# Designing a helical minibinder against a bacterial phosphate transport regulator

This site on a bacterial phosphate transport regulator places a cluster of acidic side chains beside a stretch of isoleucine, methionine and leucine, mostly on helices. The chemical problem is to cover a surface on which some groups readily shed water while their charged neighbours hold it tightly.

Target sequence: MAHSVLRKQIGLKKRIDEFLDQVSEASLLFKQGVSFYIEEKHDQFEEKLKQISTVEHHGDEMRRAIERQLYLKTLIPESRGDVLQLLEQLDTLLDCCKEVLWQFQIELPEVPFKSHDDMQELVSYSVESVEAIVRSARAFFRSSDVSDHLHKVSYWESESDKVTTRMLMDIYRRDDLSLCHKSQLKDLVRQVAQIADRAEDVADRLTIYVIKRML

Starting binder sequence: MSEVDEFLEAIEEYQKAAENSENKEELKKEFLKLFIKALEKKEISKKDRRRARKIALDFLDILKS

A model of the two together, with the target as the first chain:
Amino acid sequence: MAHSVLRKQIGLKKRIDEFLDQVSEASLLFKQGVSFYIEEKHDQFEEKLKQISTVEHHGDEMRRAIERQLYLKTLIPESRGDVLQLLEQLDTLLDCCKEVLWQFQIELPEVPFKSHDDMQELVSYSVESVEAIVRSARAFFRSSDVSDHLHKVSYWESESDKVTTRMLMDIYRRDDLSLCHKSQLKDLVRQVAQIADRAEDVADRLTIYVIKRML
Amino acid sequence: MSEVDEFLEAIEEYQKAAENSENKEELKKEFLKLFIKALEKKEISKKDRRRARKIALDFLDILKS
Repeated sequence: MAHSVLRKQIGLKKRIDEFLDQVSEASLLFKQGVSFYIEEKHDQFEEKLKQISTVEHHGDEMRRAIERQLYLKTLIPESRGDVLQLLEQLDTLLDCCKEVLWQFQIELPEVPFKSHDDMQELVSYSVESVEAIVRSARAFFRSSDVSDHLHKVSYWESESDKVTTRMLMDIYRRDDLSLCHKSQLKDLVRQVAQIADRAEDVADRLTIYVIKRML
Repeated sequence: MSEVDEFLEAIEEYQKAAENSENKEELKKEFLKLFIKALEKKEISKKDRRRARKIALDFLDILKS
């Protein structure tokens, strides 16, 4: 009986780590996809769209399998709800990466050459925030120190805000873009920046769970 | 002054009291309970949530040392 319980707990941690790998993979595919789109490498961009959609589907399935295991096998009854909610928020973050990448396919926006470096910088900060939250979640489930990783989520979101403001100021001061085009780019830039915002929402929730663990 | 500003000022007052109190651990635990309540409010702005989270994490680092 003791060996069976320990084996199930080890298996659960492994499944959670594999799910977190999907969240990290989605953010990487998102970054690669935007880079290919900006570089006008359409076939490679479309391949990233397929890959991120597959990762989102696999991540959703993994989350649901973990949730069934938590429901059927009580690890720590008091924390089960917190774990379920955290997993759902991470799945939403993964989904956000896929949805924003697909927005490029839906709109086929013309991103001005002058904005390419800022867009790639913004995307990089969004990915760094996702990676920081993934590291935070791994540490949380391993009962390791989470605080340093959580601080980094706030750092990358702050950098994302700075780039967003710079991009939007530059875009709206151009004389060669219609207001409709500026509005489209604004919406797209804000959707990319939303990834870091959602990572910070996860950080808020995870901070609550870290505090509850200590109380 | 907003509710968030009042909460953050109260947190700072509790932190100062904990630094000068014999019962630092109990006061720190009470501060952390207030922090949980504040973060669960949907009406807190993103900027204020970020500030509050930073203060709480710094305080947790102090508790670990």

All structures and binding outcomes here are computational predictions, and none comes from an assay.

The binder has 65 residues, and every residue numbered above that belongs to the target. Initially, binder helix 2 lies against target I208, I211 and L215, while helix 3 runs from the acidic cluster around E200 toward M214 and D145. Each trial mutates the parent sequence, meaning the best design so far, and is compared with it.

## 1. I36V and D61F

In this variant, the predicted interaction with the target is weakened. In the parent sequence, I36 rests against target I208 and I211, while D61 hydrogen-bonds to S147 near the like charges of D145 and D148. Valine shortens the first side chain, and phenylalanine cannot make that hydrogen bond. The variant cannot be placed reliably on the target, so the cause stays open. Neither mutation is kept.

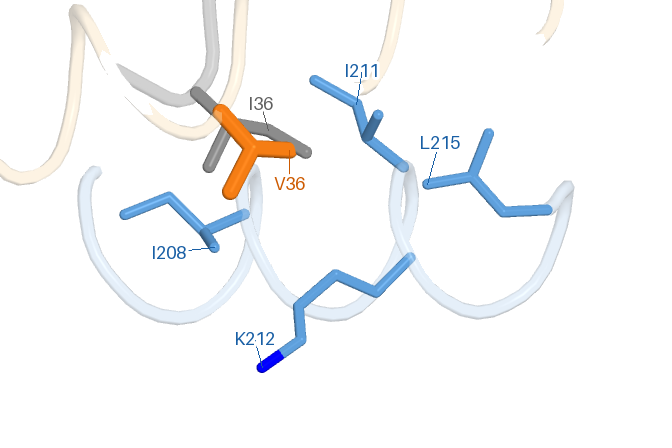
Binder I36V beside target I208, I211, K212 and L215, with the old side chain gray, the new one orange and target residues blue. Throughout, dashed lines are the polar contacts of just the one model drawn; only those that persist from model to model count as bonds in the text.

## 2. L32M and D61S

Predicted affinity sinks below that of the parent sequence. Binder L32 normally touches target I211 and L215, and methionine substitutes a more flexible chain. Serine removes the charge at position 61 and shortens its reach. Again the modelled complex is too uncertain to show new contacts, and the starting design remains the parent sequence.

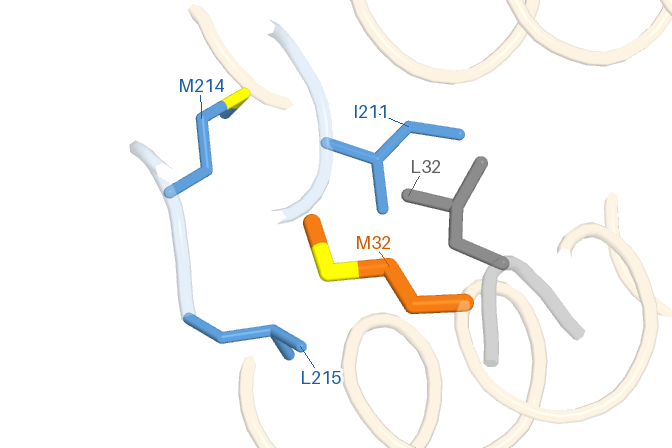
Binder L32M with target I211, M214 and L215.

## 3. F35M and L60I

For predicted binding, this pair is beneficial. Binder position 35 only grazes target I211 before and after. I60 keeps the leucine's contact with M214 but loses I211, while binder E40 gains a salt bridge to R205. The helices may settle differently against the target, although neither mutation can be credited alone. Both enter the parent sequence.

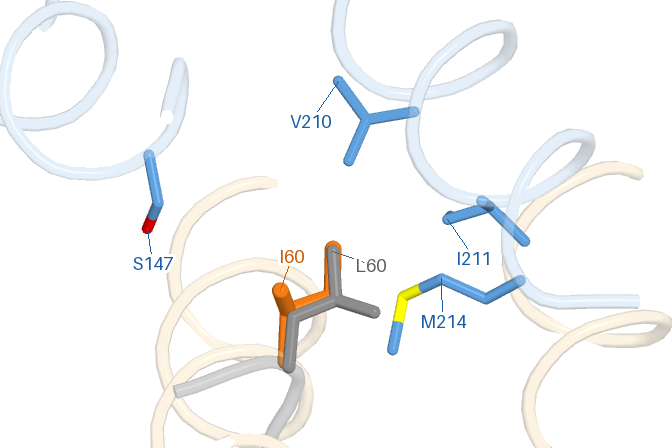
Binder L60I with target S147, V210, I211 and M214.

## 4. K46H and L57T

With these mutations in place, the design is expected to bind far worse. Binder K46 forms a salt bridge with target D197, whereas the largely neutral histidine hydrogen-bonds to E200. L57 spans target L150, H151 and T207, but the smaller, more polar threonine reaches only L150. Lost charge pairing and lost packing could both contribute, and the pair is dropped.

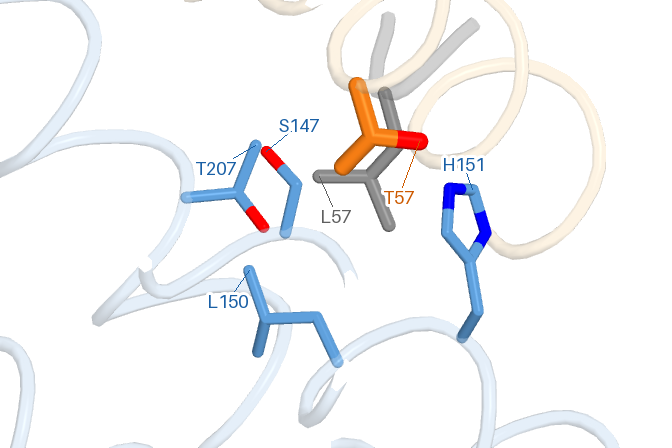
Binder L57T with target S147, L150, H151 and T207.

## 5. E3V, L34M and R50K

Versus the parent sequence, this variant is predicted to be the stronger binder. Binder positions 3 and 34 make no lasting target contact. R50 pairs with target E157, D161 and E200; lysine keeps the E157 bridge, hydrogen-bonds to S158 and lies against E200.

Helix 2 contacts also shift: L32 gains target M214, I36 trades I208 for K212, and L39 loses T207. These mixed changes do not clearly explain the gain. All three mutations carry forward.

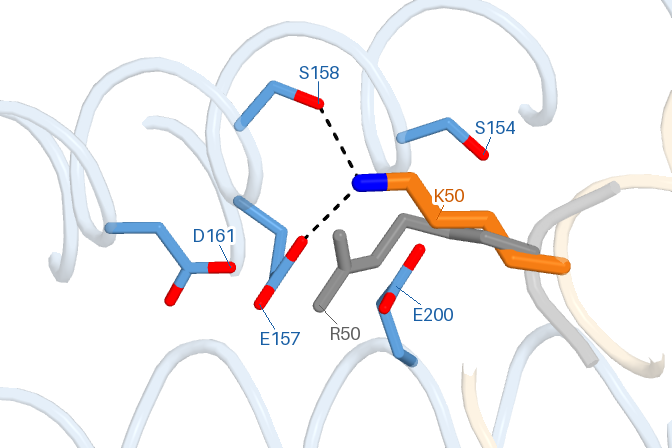
Binder R50K with target S154, E157, S158, D161 and E200.

## 6. D61E and L63I

Modelling estimates that this pair boosts binding. The longer glutamate loses the hydrogen bond to target S147 and is no longer close to D148, though it stays near D145. I63 preserves contact with M214. Binder K54 now meets H151 and K64 meets M214, while R53 loses its packing against D204. Reduced repulsion or the added packing may help, but the effects are not separated. Both mutations are kept.

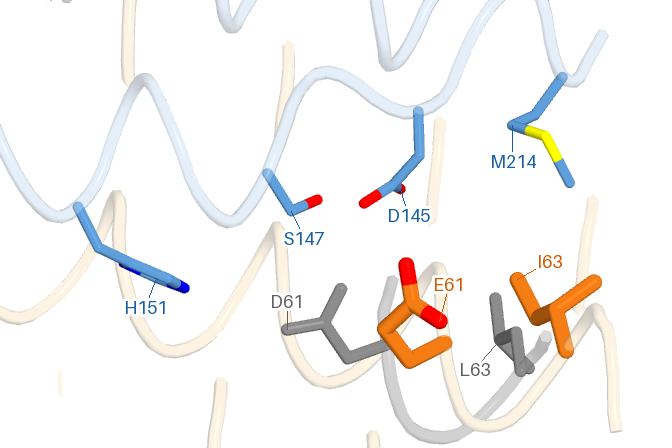
Binder D61E and L63I with target D145, S147, H151 and M214.

## 7. R49K and E61R

The computed interaction with the target is essentially preserved. Binder K49 leans on target D204 as the arginine does. R61 replaces a like-charge approach with salt bridges to D145 and D148, which looks favorable but yields no net gain in this pair. The cost of stripping water from the charges may offset their attraction. The parent sequence stands.

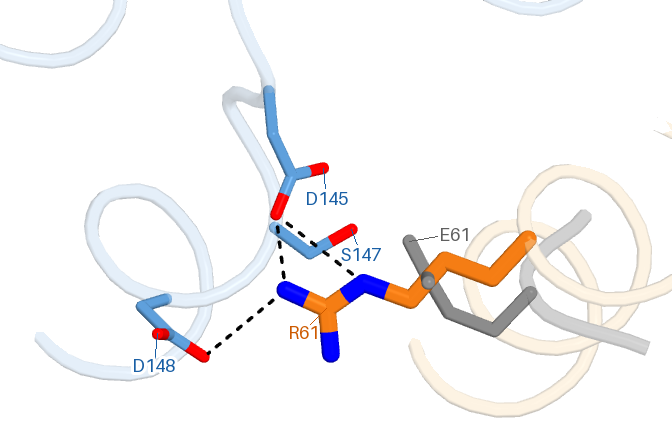
Binder E61R with target D145, S147 and D148.

## 8. K54E and I55V

Predicted affinity stays about level with the parent sequence. Binder position 54 touches target H151 as either lysine or glutamate, suggesting that this contact depends little on charge. Position 55 has no persistent target contact in either form. Neither mutation is adopted.

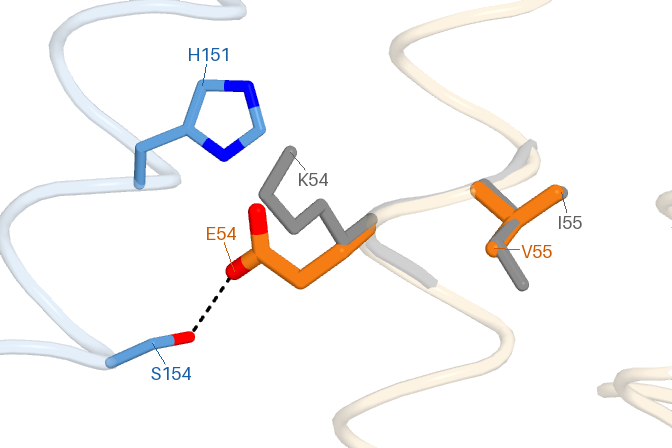
Binder K54E and I55V with target H151 and S154.

## 9. D5E, K47E and F59I

As far as modelled binding goes, this set is detrimental. None of these binder positions steadily touches the target. Elsewhere, M35 gains packing against target I211 and R53 against D204, while K64 loses M214. The contacts do not explain the decline, though an indirect effect on the binder's fold is possible. The set is discarded.

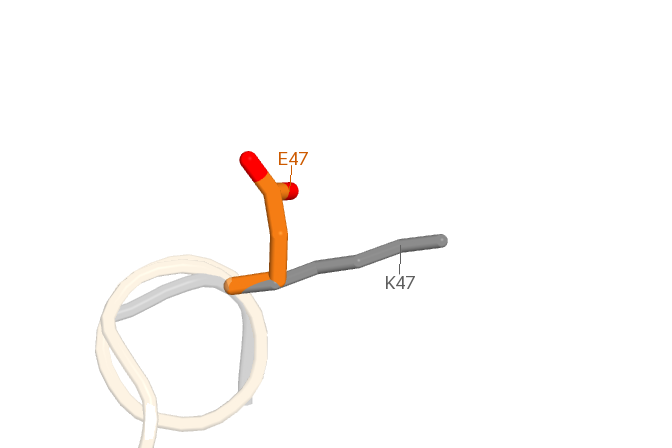
Binder K47E, with no target residue close enough to be drawn.

## 10. V4A, D48Q and K54E

With these mutations, the design is expected to bind about the same. Binder positions 4 and 48 remain without a regular target partner. E54 keeps H151 and adds a hydrogen bond to target S154, K50 bonds to the S154 backbone, and R53 settles against E200. The extra contacts bring no evident advantage, and the parent sequence is unchanged.

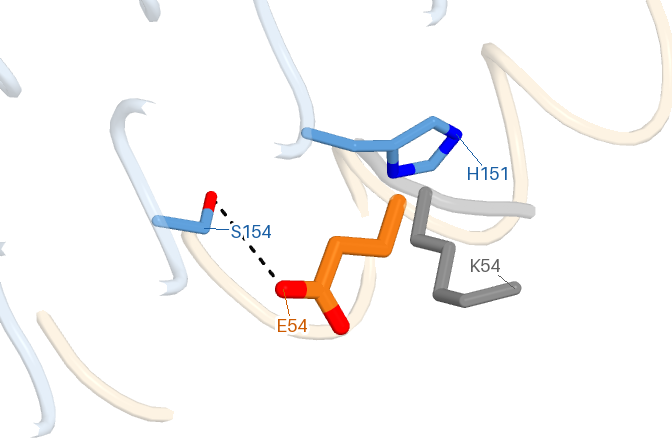
Binder K54E with target H151 and S154.

## 11. K47E and S65Q

Versus the parent sequence, this variant is predicted to be about as good a binder. Neither position 47 in helix 3 nor the terminal residue 65 holds a target contact before or after. The tolerance of K47E here suggests that the decline in trial 9 involves D5E or F59I. The pair is not carried forward.

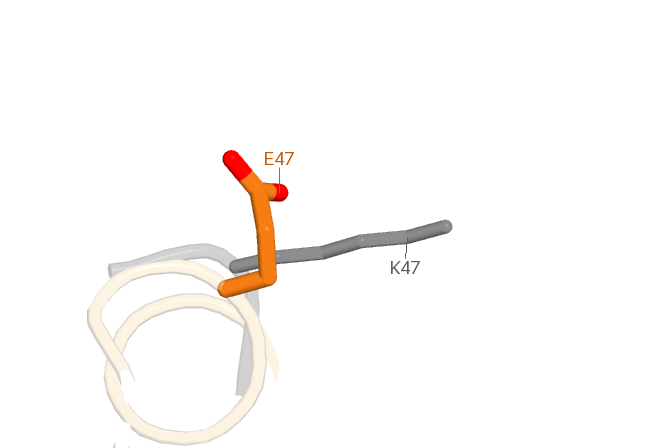
Binder K47E, which has no target residue near enough to show.

## 12. I11L, M35L and S45D

Modelling estimates that these mutations sharply diminish binding. Binder L35 sits against target I211, which methionine only brushes, and positions 11 and 45 make no stable target contact. L39 gains T207 and E40 gains I208, while K64 loses M214. These contacts do not account for so large a loss. Helix 1 packing or the loop before helix 3 may be disturbed, and all three mutations are dropped.

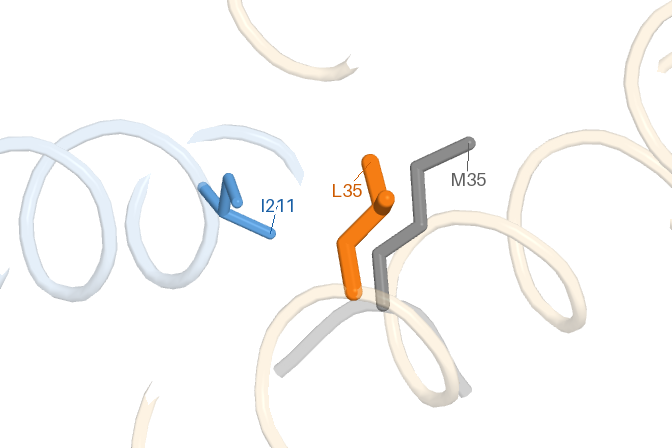
Binder M35L with target I211.

## 13. R53H and L57S

In this variant, the predicted interaction is greatly weakened. Binder R53 forms salt bridges with target E200 and D204, hydrogen-bonds to S154 and lies across A203 and T207. Histidine offers only packing against D204 and T207. S57 gives up the leucine's contacts with L150 and H151 and scarcely reaches T207.

The middle of helix 3 thus loses polar and nonpolar contacts together, which probably outweighs the new E40 contacts with target I208 and K212. The parent sequence is retained.

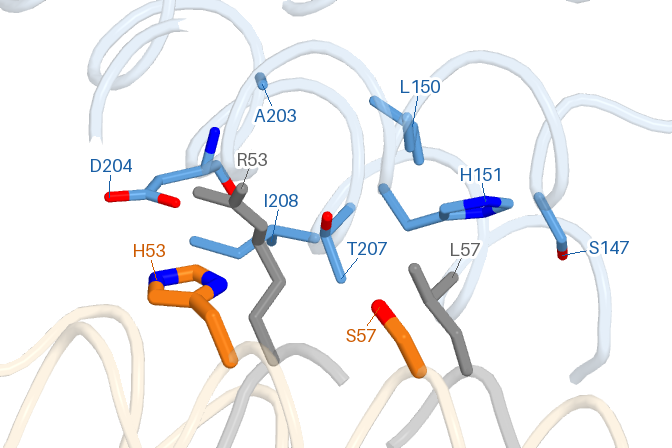
Binder R53H and L57S with target L150, H151, A203, D204, T207 and their neighbours.

## 14. K33R, K47E and K54A

Computed affinity remains roughly level with the parent sequence. Binder R33 rests on target L215 just as lysine does, and position 47 still has no steady partner. A54 nearly loses contact with H151, suggesting that a long side chain there contributes little. None of the mutations is kept.

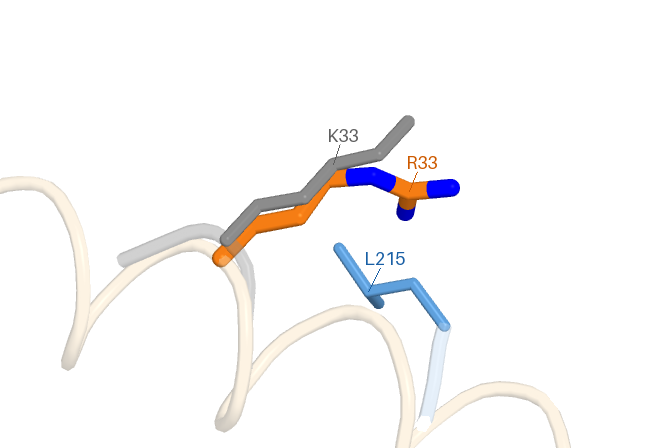
Binder K33R with target L215.

## 15. E40L, R53L and L57I

For predicted binding, this combination is strongly detrimental. Binder L53 covers target A203, D204 and T207 but cannot supply arginine's salt bridges or hydrogen bond. I57 keeps L150 and H151 while exchanging T207 for S147. L40 makes fuller contact with I208, M35 and I36 add packing, and K50 gains a bridge to D161.

These gains do not compensate, plausibly because leucine leaves target E200 and D204 without their partner at position 53, although that effect is not isolated. The set is rejected.

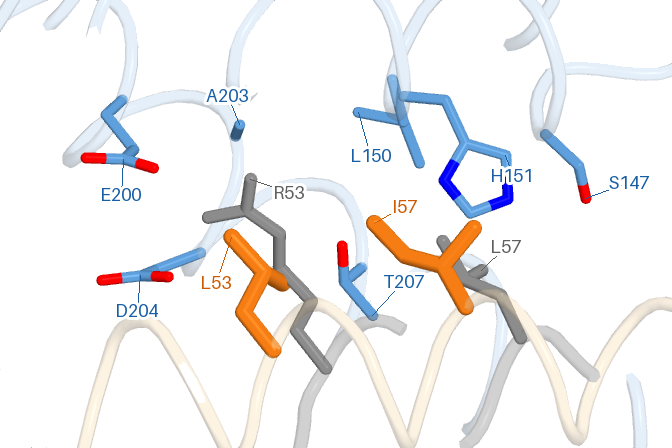
Binder R53L and L57I with target S147, L150, H151, E200, A203, D204 and T207.

## 16. L39F, K46V and E61D

With this set in place, the design is expected to bind worse. Binder F39 extends its contact from target I208 to T207 and I211, while L57 loses T207. D61 regains the hydrogen bond to S147, and E40 gains a bridge to K212. V46, however, loses the lysine's salt bridges to E157, D161 and D197. That loss is a likely contributor, consistent with trial 4, and the parent sequence stays.

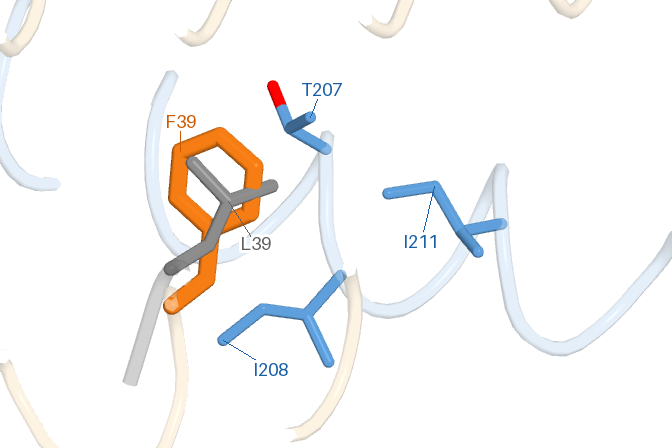
Binder L39F with target T207, I208 and I211.

## The final design and what the target favors

The best design comes from trial 6 and carries E3V, L34M, F35M, R50K, L60I, D61E and L63I. It is predicted to bind far better than the start, and its interface is modelled with confidence.

Final binder sequence: MSVVDEFLEAIEEYQKAAENSENKEELKKEFLKMMIKALEKKEISKKDRKRARKIALDFIEIIKS

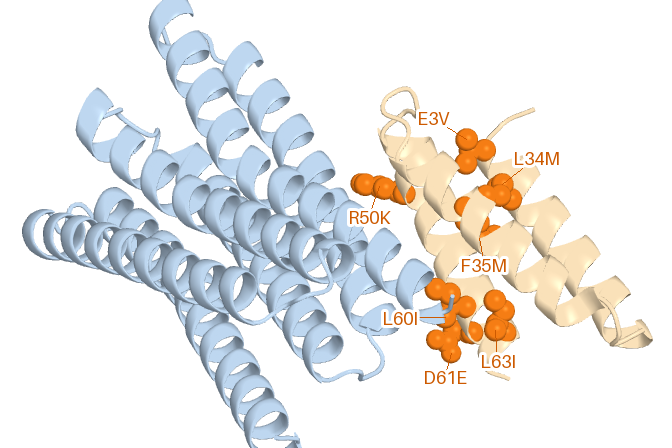
The final complex, with the target pale blue, the binder pale orange and side chains that differ from the start as orange spheres.

The predictions favor long, positive side chains on helix 3 facing the acidic cluster. Binder K46 pairs with target E157, D161 and D197, K50 with E157, and R53 with E200 and D204. Beside them, leucine at 57 spans target L150, H151 and T207. Every trial replacing K46, R53 or L57 lowers predicted binding, though always alongside other mutations.

Over the hydrophobic stretch, the predictions favor medium-sized aliphatic side chains: binder L32, I36, L39, I60 and I63 together cover target I208, I211, M214 and L215. At the edge, K29 and K33 touch L215, and K64 pairs with D145. Binder positions 47, 54 and 61 appear to tolerate either charge.

The predictions argue against shorter or neutral residues at 46 and 53, and against small polar ones at 57. They also advise caution at positions with little target contact, such as 11, 35, 45 and 59. Above all, they disfavor adding hydrophobic contact at the expense of the salt bridges from K46 and R53.